User: How does this 64-residue minibinder sit on its target, a pyridoxamine 5'-phosphate oxidase family protein from Streptomycetaceae?

Target: MTSTREPLTERECLQLLAGARVGRLVYTAAALPAVLPMRFSFDRPGGFLLLLPGPEDVAHAVDGTIVAFEAGEIDASDGSGWTVTVLGQAVVEPMSPSAREPAQPGADLRLRAECVTGHRILPSLLASP

Starting design: SYELVKIKREGDTIYYLFRDPETNTAAIVVYDLKTKIVDLFLLKLEKDENGRYQPVDVEVIFLN

A model of the two together, with the target as the first chain:
């Protein structure tokens, strides 16, 4: 049984993204769709998501392609929450000049937040006898 | 029709991957063994100019 959902405005979606730190990359590799949980940050002034380093083979598979990224929170007690999905081109930046993590083995992945949609998920009401 | 093409377990999460080649859609069921939360990702796929499949629409549904 699916929960009732209400659409979020773009502004609400961006506000929720700004407060989230973990999401799920949704992509294709070798014609197979896949989901990969990733930490991220949202650069609100730049309008992009910086996906913190993951496996290098995933970064190479998605470089220059359209991917989706989903962030959300679900209250396990009543099923309420929200979900925000971003579609856009992924770009690998493996030669980051950042001094913070110069020896990190993965690659940074940037995603422009150009197509953003989201929903508020209403609580599932259990009928009480 | 959706066909199950892969099952993958990573830690406490099980992924069930389905494809429907007639509609170029895919579904991914994500089951968290600890929380019992089930997510459904519905994807519409298209080939890019290099022949790589990519999502052009994604919907996420939480199943309780």
């Amino acid at each position: 049984m699916t929960s009732t959902r209400e659409p979020l405005t773009e502004r609400e979606c961006l506000q929720l993204l700004a407060g989230a730190r973990v999401g799920r990359l949704v992509y294709t590799a070798a014609a197979l769709p896949a989901v990969l949980p990733m930490r991220f940050s949202f650069d609100r002034p730049g309008g992009f998501l910086l996906l913190l380093p993951g496996p290098e083979d995933v970064a190479h598979a998605v470089d220059g392609t359209i991917v989706a990224f989903e962030a959300g929170e679900i209250d396990a007690s009543d099923g309420s929450g929200w979900t925000v999905t971003v579609l856009g081109q992924a770009v690998v930046e493996p030669m980051s000049p950042s001094a913070r993590e110069p020896a990190q083995p993965g690659a940074d992945l940037r995603l422009r937040a150009e197509c953003v949609t989201g929903h508020r998920i209403l609580p599932s009401l259990l009928a009480s006898p | 029709s959706y066909e199950l093409v892969k099952i993958k377990r990573e830690g406490d999460t099980i992924y069930y991957l389905f494809r429907d080649p007639e509609t170029n859609t895919a579904a991914i069921v994500v089951y968290d063994l600890k929380t019992k939360i089930v997510d459904l990702f519905l994807l519409k796929l298209e080939k890019d100019e290099n022949g790589r499949y990519q999502p052009v629409d994604v919907e996420v549904i939480f199943l309780n």

Reply: Its strands cover the target's Val26, Pro33 and Val35 and the charged Arg24 and Glu70, while its last strand runs from target Thr65 toward Ile121. All structures and binding effects here come from prediction, not laboratory testing.

User: Binder Leu17 touches target Pro33, Asp39 pairs with target Arg24, and Phe41 contacts target Arg24, Val26 and Glu70. Is Leu17Val/Asp39Arg/Phe41Pro an improvement or a regression?

Reply: A large predicted regression, with no reliable placement. Proline may disrupt the strand, though no substitution is tested alone.

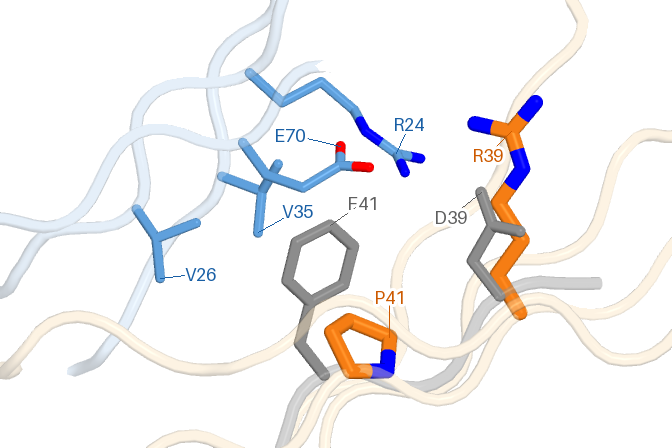
Phe41Pro and Asp39Arg overlaid on the earlier pose by target Arg24, Val26 and Glu70, with old side chains gray, new ones orange and target residues blue. Here and below, any dashes link polar atoms that lie close in one sampled model; the text goes by what most predictions agree on, which may be fewer bonds.

User: Binder Tyr15 rests on target Val35, and Val30 grazes target Arg24. What does Tyr15Ile/Val30Asp do to binding?

Reply: It weakens predicted binding and leaves the pose uncertain. Losing the ring or burying a charge could be responsible.

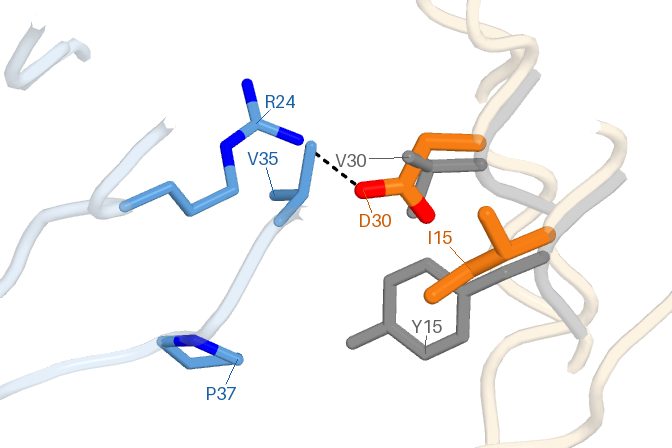
Val30Asp and Tyr15Ile near target Arg24, Val35 and Pro37.

User: Binder Val38 has no lasting target contact. Does Val38Thr outperform the running best?

Reply: No, they are predicted to perform alike. The similarly shaped threonine also stays off the interface. The starting design remains the running best.

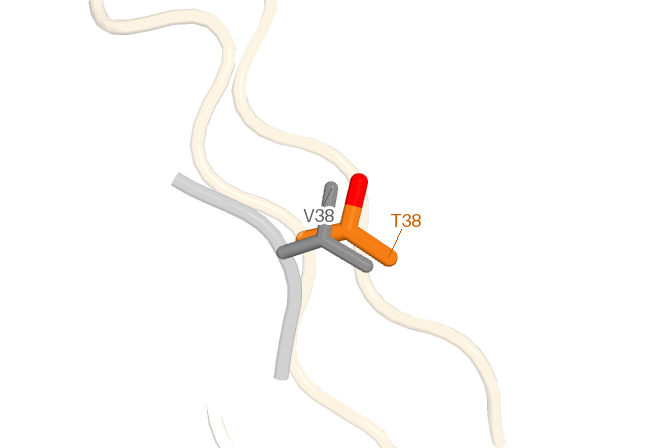
Val38Thr, with no target residue close enough to draw.

User: Binder Gln54 hydrogen-bonds to target Ile66's backbone, and Phe62 touches target Ile74, Thr83 and Ile121. Is Gln54Asn/Phe62Tyr predicted to be an improvement?

Reply: Yes, and it becomes the running best. Asn54 still touches target Ile66, without the bond. Tyr62 keeps the ring's packing and adds hydrogen bonds to target Arg24 and Glu70, which may help here.

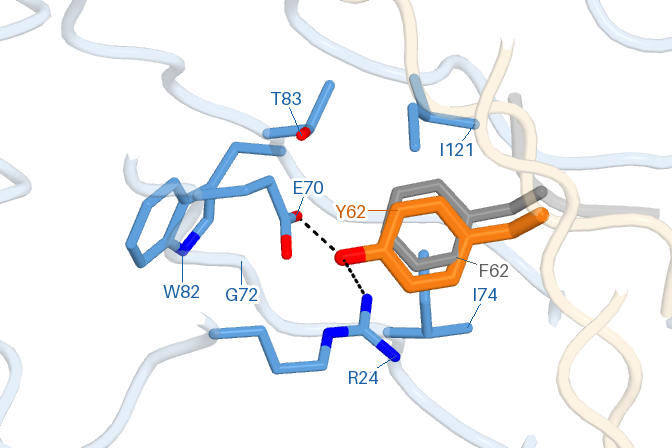
Phe62Tyr among target Arg24, Glu70, Ile74 and Ile121.

User: Binder Ile28 covers target Pro33, Ala34 and Val35, Leu45 grazes target Thr28, and Tyr62 has those new bonds. Is the Ile28His/Leu45Val/Tyr62Leu mutant stronger or weaker?

Reply: Much weaker in prediction, with no dependable pose. Polar histidine may suit that hydrophobic patch poorly, but the other substitutions could contribute.

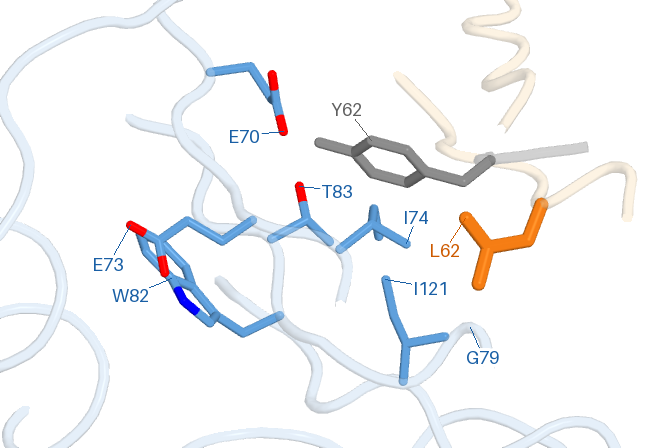
Tyr62Leu near target Glu70, Ile74 and Ile121.

User: Binder Tyr15 brushes target Val35, Leu43 touches target Val26 and Pro33, and Tyr53's backbone bonds to target Thr28. Does Tyr15Phe/Leu43Phe/Tyr53Asn improve or worsen binding?

Reply: It sharply worsens predicted binding, and no clear arrangement emerges. Crowding by Phe43 or the loss of Tyr53's ring are possible causes.

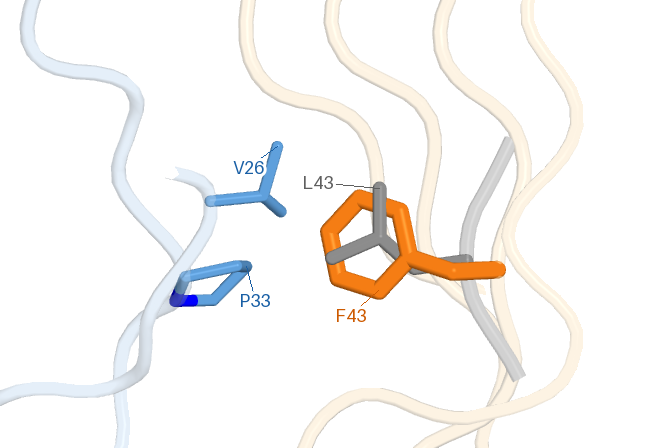
Leu43Phe beside target Val26 and Pro33.

User: Binder Pro55 touches target Val67. Is Pro55Ile an improvement or a regression?

Reply: A large predicted improvement, so it is carried forward. Ile55 packs against target Val26, Tyr27, Val67 and Leu87 and forms a backbone hydrogen bond with target Ile66. Isoleucine favors strands and has the backbone NH that proline lacks, so it probably improves both pairing and hydrophobic burial.

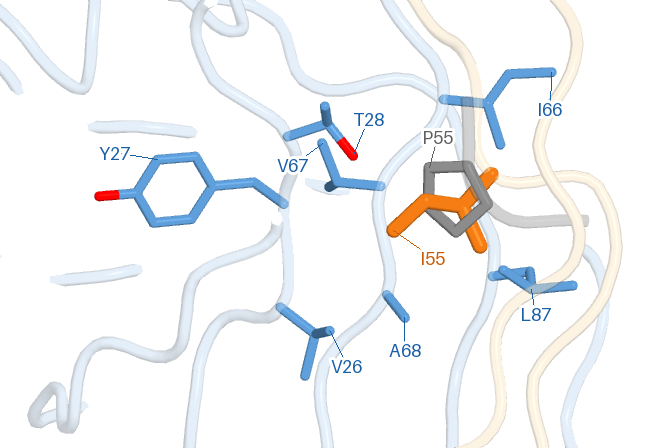
Pro55Ile among target Val26, Tyr27, Ile66, Val67 and Leu87.

User: Binder Val30 skims target Arg24, Asn54 now bonds to target Ile66, and Tyr62 bridges target Arg24 and Glu70. What does Val30Lys/Asn54Arg/Tyr62Arg do?

Reply: It greatly weakens predicted binding, leaving no trustworthy pose. Added positive charge near target Arg24 may be hard to accommodate at these positions.

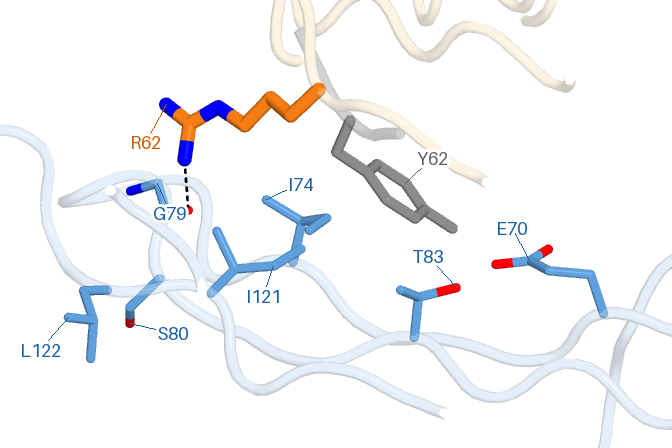
Tyr62Arg near target Glu70, Ile74 and Ile121.

User: Binder Phe41 covers target Arg24, Val26, Val35 and Glu70, Glu59 pairs with target Arg5, and Tyr62 keeps its bridge. Does Phe41Trp/Glu59Lys/Tyr62Met outperform the running best?

Reply: No, predicted binding is similar, so it is not kept. The pose shifts: Trp41 touches target Val26, Glu70 and Thr85, Lys59 disengages, and Met62 meets target Arg5. New hydrogen bonds, including binder Tyr15's to target Arg24, may offset the losses.

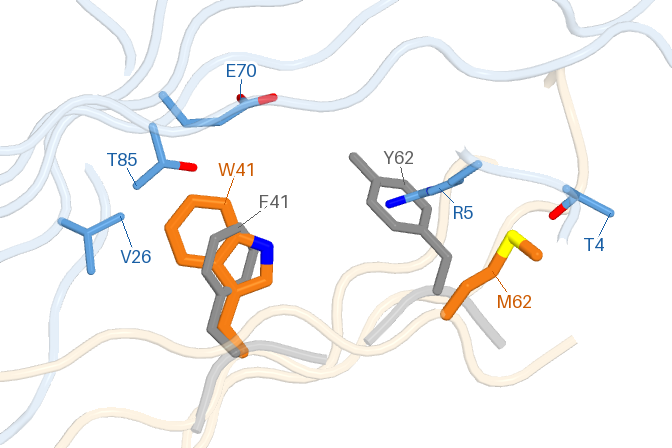
Tyr62Met and Phe41Trp near target Arg5, Val26 and Glu70, with the old binder overlaid on the new pose.

User: Binder Phe41 and Leu43 share target Val26, and Ile61 grazes target Arg5. Is Phe41Tyr/Leu43Met/Ile61Met predicted to be an improvement?

Reply: No, a step backward. Met43 keeps target Val26, and Met61 makes no stable contact. Tyr41 bonds to target Arg24 and Glu70, while binder Tyr62 loses its Arg24 bond. The contacts leave the decline unexplained.

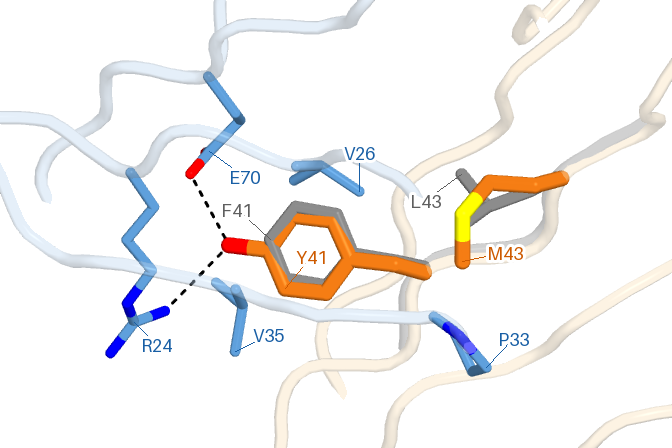
Phe41Tyr and Leu43Met near target Arg24, Val26 and Glu70.

User: Binder Asp39 pairs with target Arg24, Leu45 brushes target Thr28, and Asn64 bonds to target Gly79's backbone. Is the Asp39Glu/Leu45Gln/Asn64Phe mutant stronger or weaker?

Reply: Weaker, by prediction. Gln45 bonds to target Thr28, but Phe64 loses its hydrogen bond. Glu39 keeps the salt bridge while approaching target Glu70, and binder Leu43 and Ile55 leave target Val26. Repulsion and lost packing may both count.

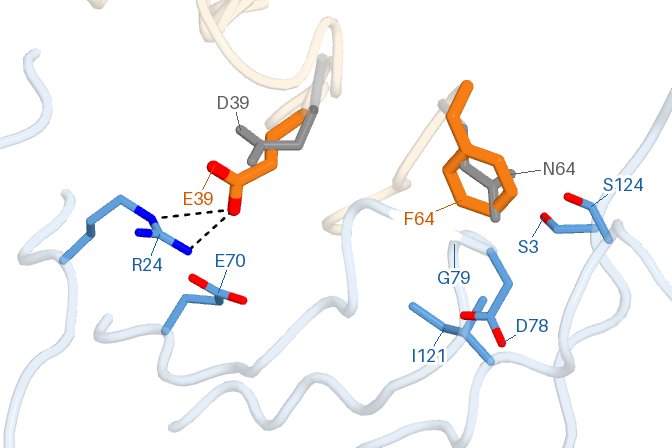
Asn64Phe and Asp39Glu near target Arg24, Glu70 and Gly79.

User: Binder Ile28 covers target Pro33 through Val35, and Arg52 bonds to the backbone of target Ala61 and Asp63. Does Ile28Leu/Arg52Glu improve or worsen binding?

Reply: It greatly worsens predicted binding. Leu28 loses target Pro33, and Glu52 disengages. Glutamate cannot donate those hydrogen bonds and may be repelled by target Asp63, while leucine may fit less well.

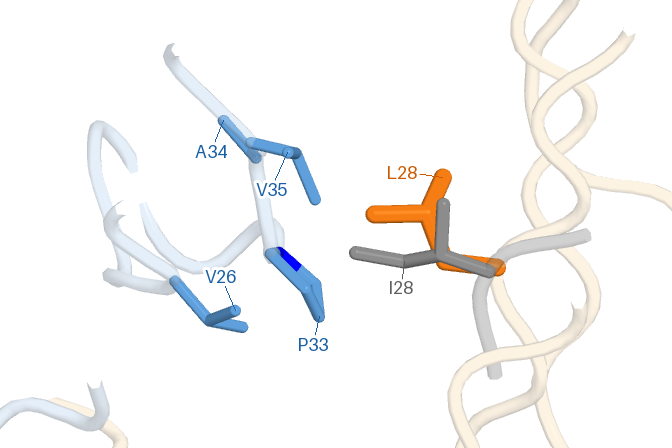
Ile28Leu beside target Pro33, Ala34 and Val35.

User: Binder Pro21 has no regular target contact, Asp39 pairs with target Arg24, and Tyr62 bonds to target Arg24 and Glu70. Is Pro21Phe/Asp39Arg/Tyr62Phe an improvement or a regression?

Reply: A predicted improvement, and the new running best. Phe21 reaches target Leu32, Arg39 pairs with target Glu70 despite lying near target Arg24, and Phe62 keeps its packing without hydrogen bonds. The added hydrophobic contact and switched salt bridge may compensate. Asp39Arg alone therefore seems unlikely to explain the first mutant's decline.

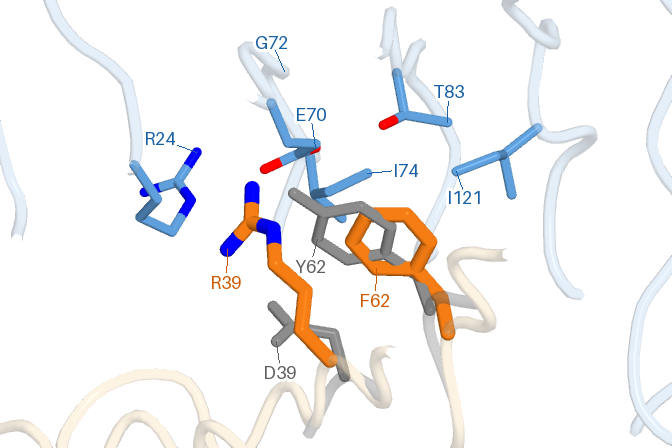
Tyr62Phe and Asp39Arg near target Arg24, Glu70 and Ile74.

User: Binder Phe18 grazes target Pro33, Arg52 bonds to target Ala61 and Asp63, and Ile61 skims target Arg5. What does Phe18Asp/Arg52Gln/Ile61Gln do?

Reply: Nothing notable; predicted binding holds steady, and the mutant is set aside. Asp18 remains peripheral, Gln61 disengages, and Gln52 only packs against target Thr65. Arg52's bonds thus look dispensable, suggesting that Ile28Leu/Arg52Glu suffers from the negative charge or the leucine.

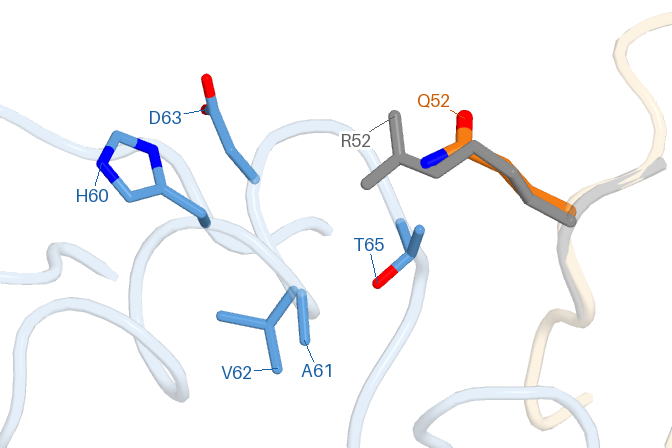
Arg52Gln near target Ala61, Asp63 and Thr65.

User: Binder Glu10 lightly touches target Pro37. Does Glu10Asp outperform the running best?

Reply: No, the predictions are alike, so Glu10 stays. Asp10 packs against target Pro37 with the same charge, apparently changing little.

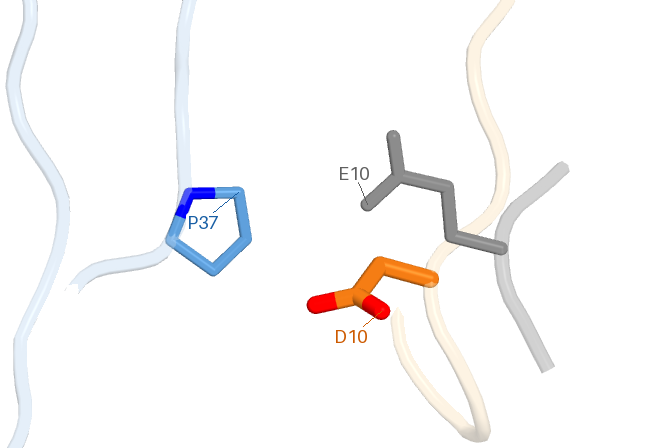
Glu10Asp beside target Pro37.

User: Binder Val5 touches target Leu32, Lys8 bonds to target Val35's backbone, and Phe41 contacts target Val26 and Glu70. Is Val5Asn/Lys8Ile/Phe41Trp predicted to be an improvement?

Reply: Yes, and it is kept. Asn5 only grazes target Leu32 and Pro33, Ile8 packs against target Val35, and Trp41 adds target Arg24, which also gains bonds from binder Glu10 and Tyr15. Fuller coverage there may explain the gain, though Phe41Trp also appears in a neutral mutant.

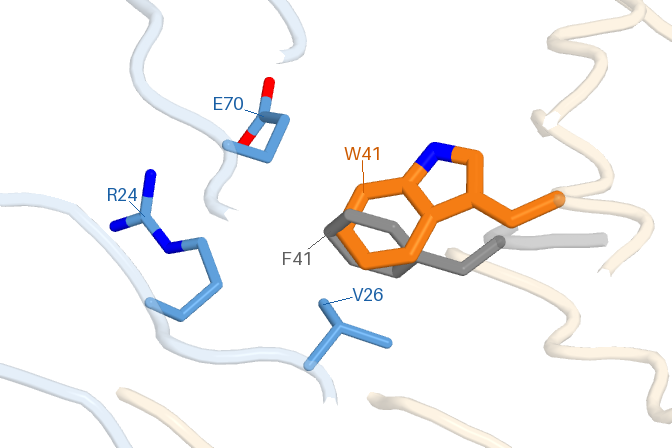
Phe41Trp against target Arg24, Val26 and Glu70.

User: Which design is best overall?

Reply: That last mutant, predicted to bind far better than the start, with a confidently modelled interface.

Final design: SYELNKIIREGDTIYYLFRDFETNTAAIVVYDLKTKIVRLWLLKLEKDENGRYNIVDVEVIFLN

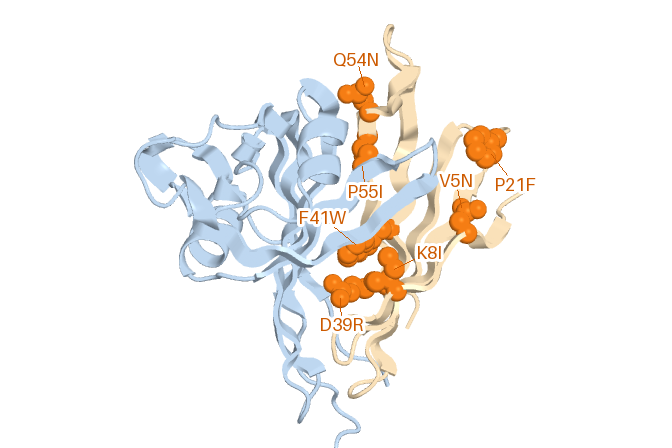
The final complex, with the target pale blue, the binder pale orange and side chains differing from the start as orange spheres.

User: What does this target want from a binder?

Reply: The predictions most clearly favor isoleucine at binder position 55, pairing its backbone with target Ile66 and packing against target Val26, Tyr27, Val67 and Leu87.

Other preferences come from combined substitutions and are less certain. They favor hydrophobic binder side chains at 8, 17 and 21 over target Leu32 through Val35, Leu43 on target Val26, tryptophan or phenylalanine at 41, and an aromatic ring at 62 near target Ile121. Complementary polar partners complete the interface: binder Glu10 and Tyr15 for target Arg24, and binder Arg39 for target Glu70.

The predictions lean against proline at binder 41 or 55, charges at 30, glutamate at 39 or 52, arginine at 54 or 62, and replacing Tyr15, Ile28 or Leu43.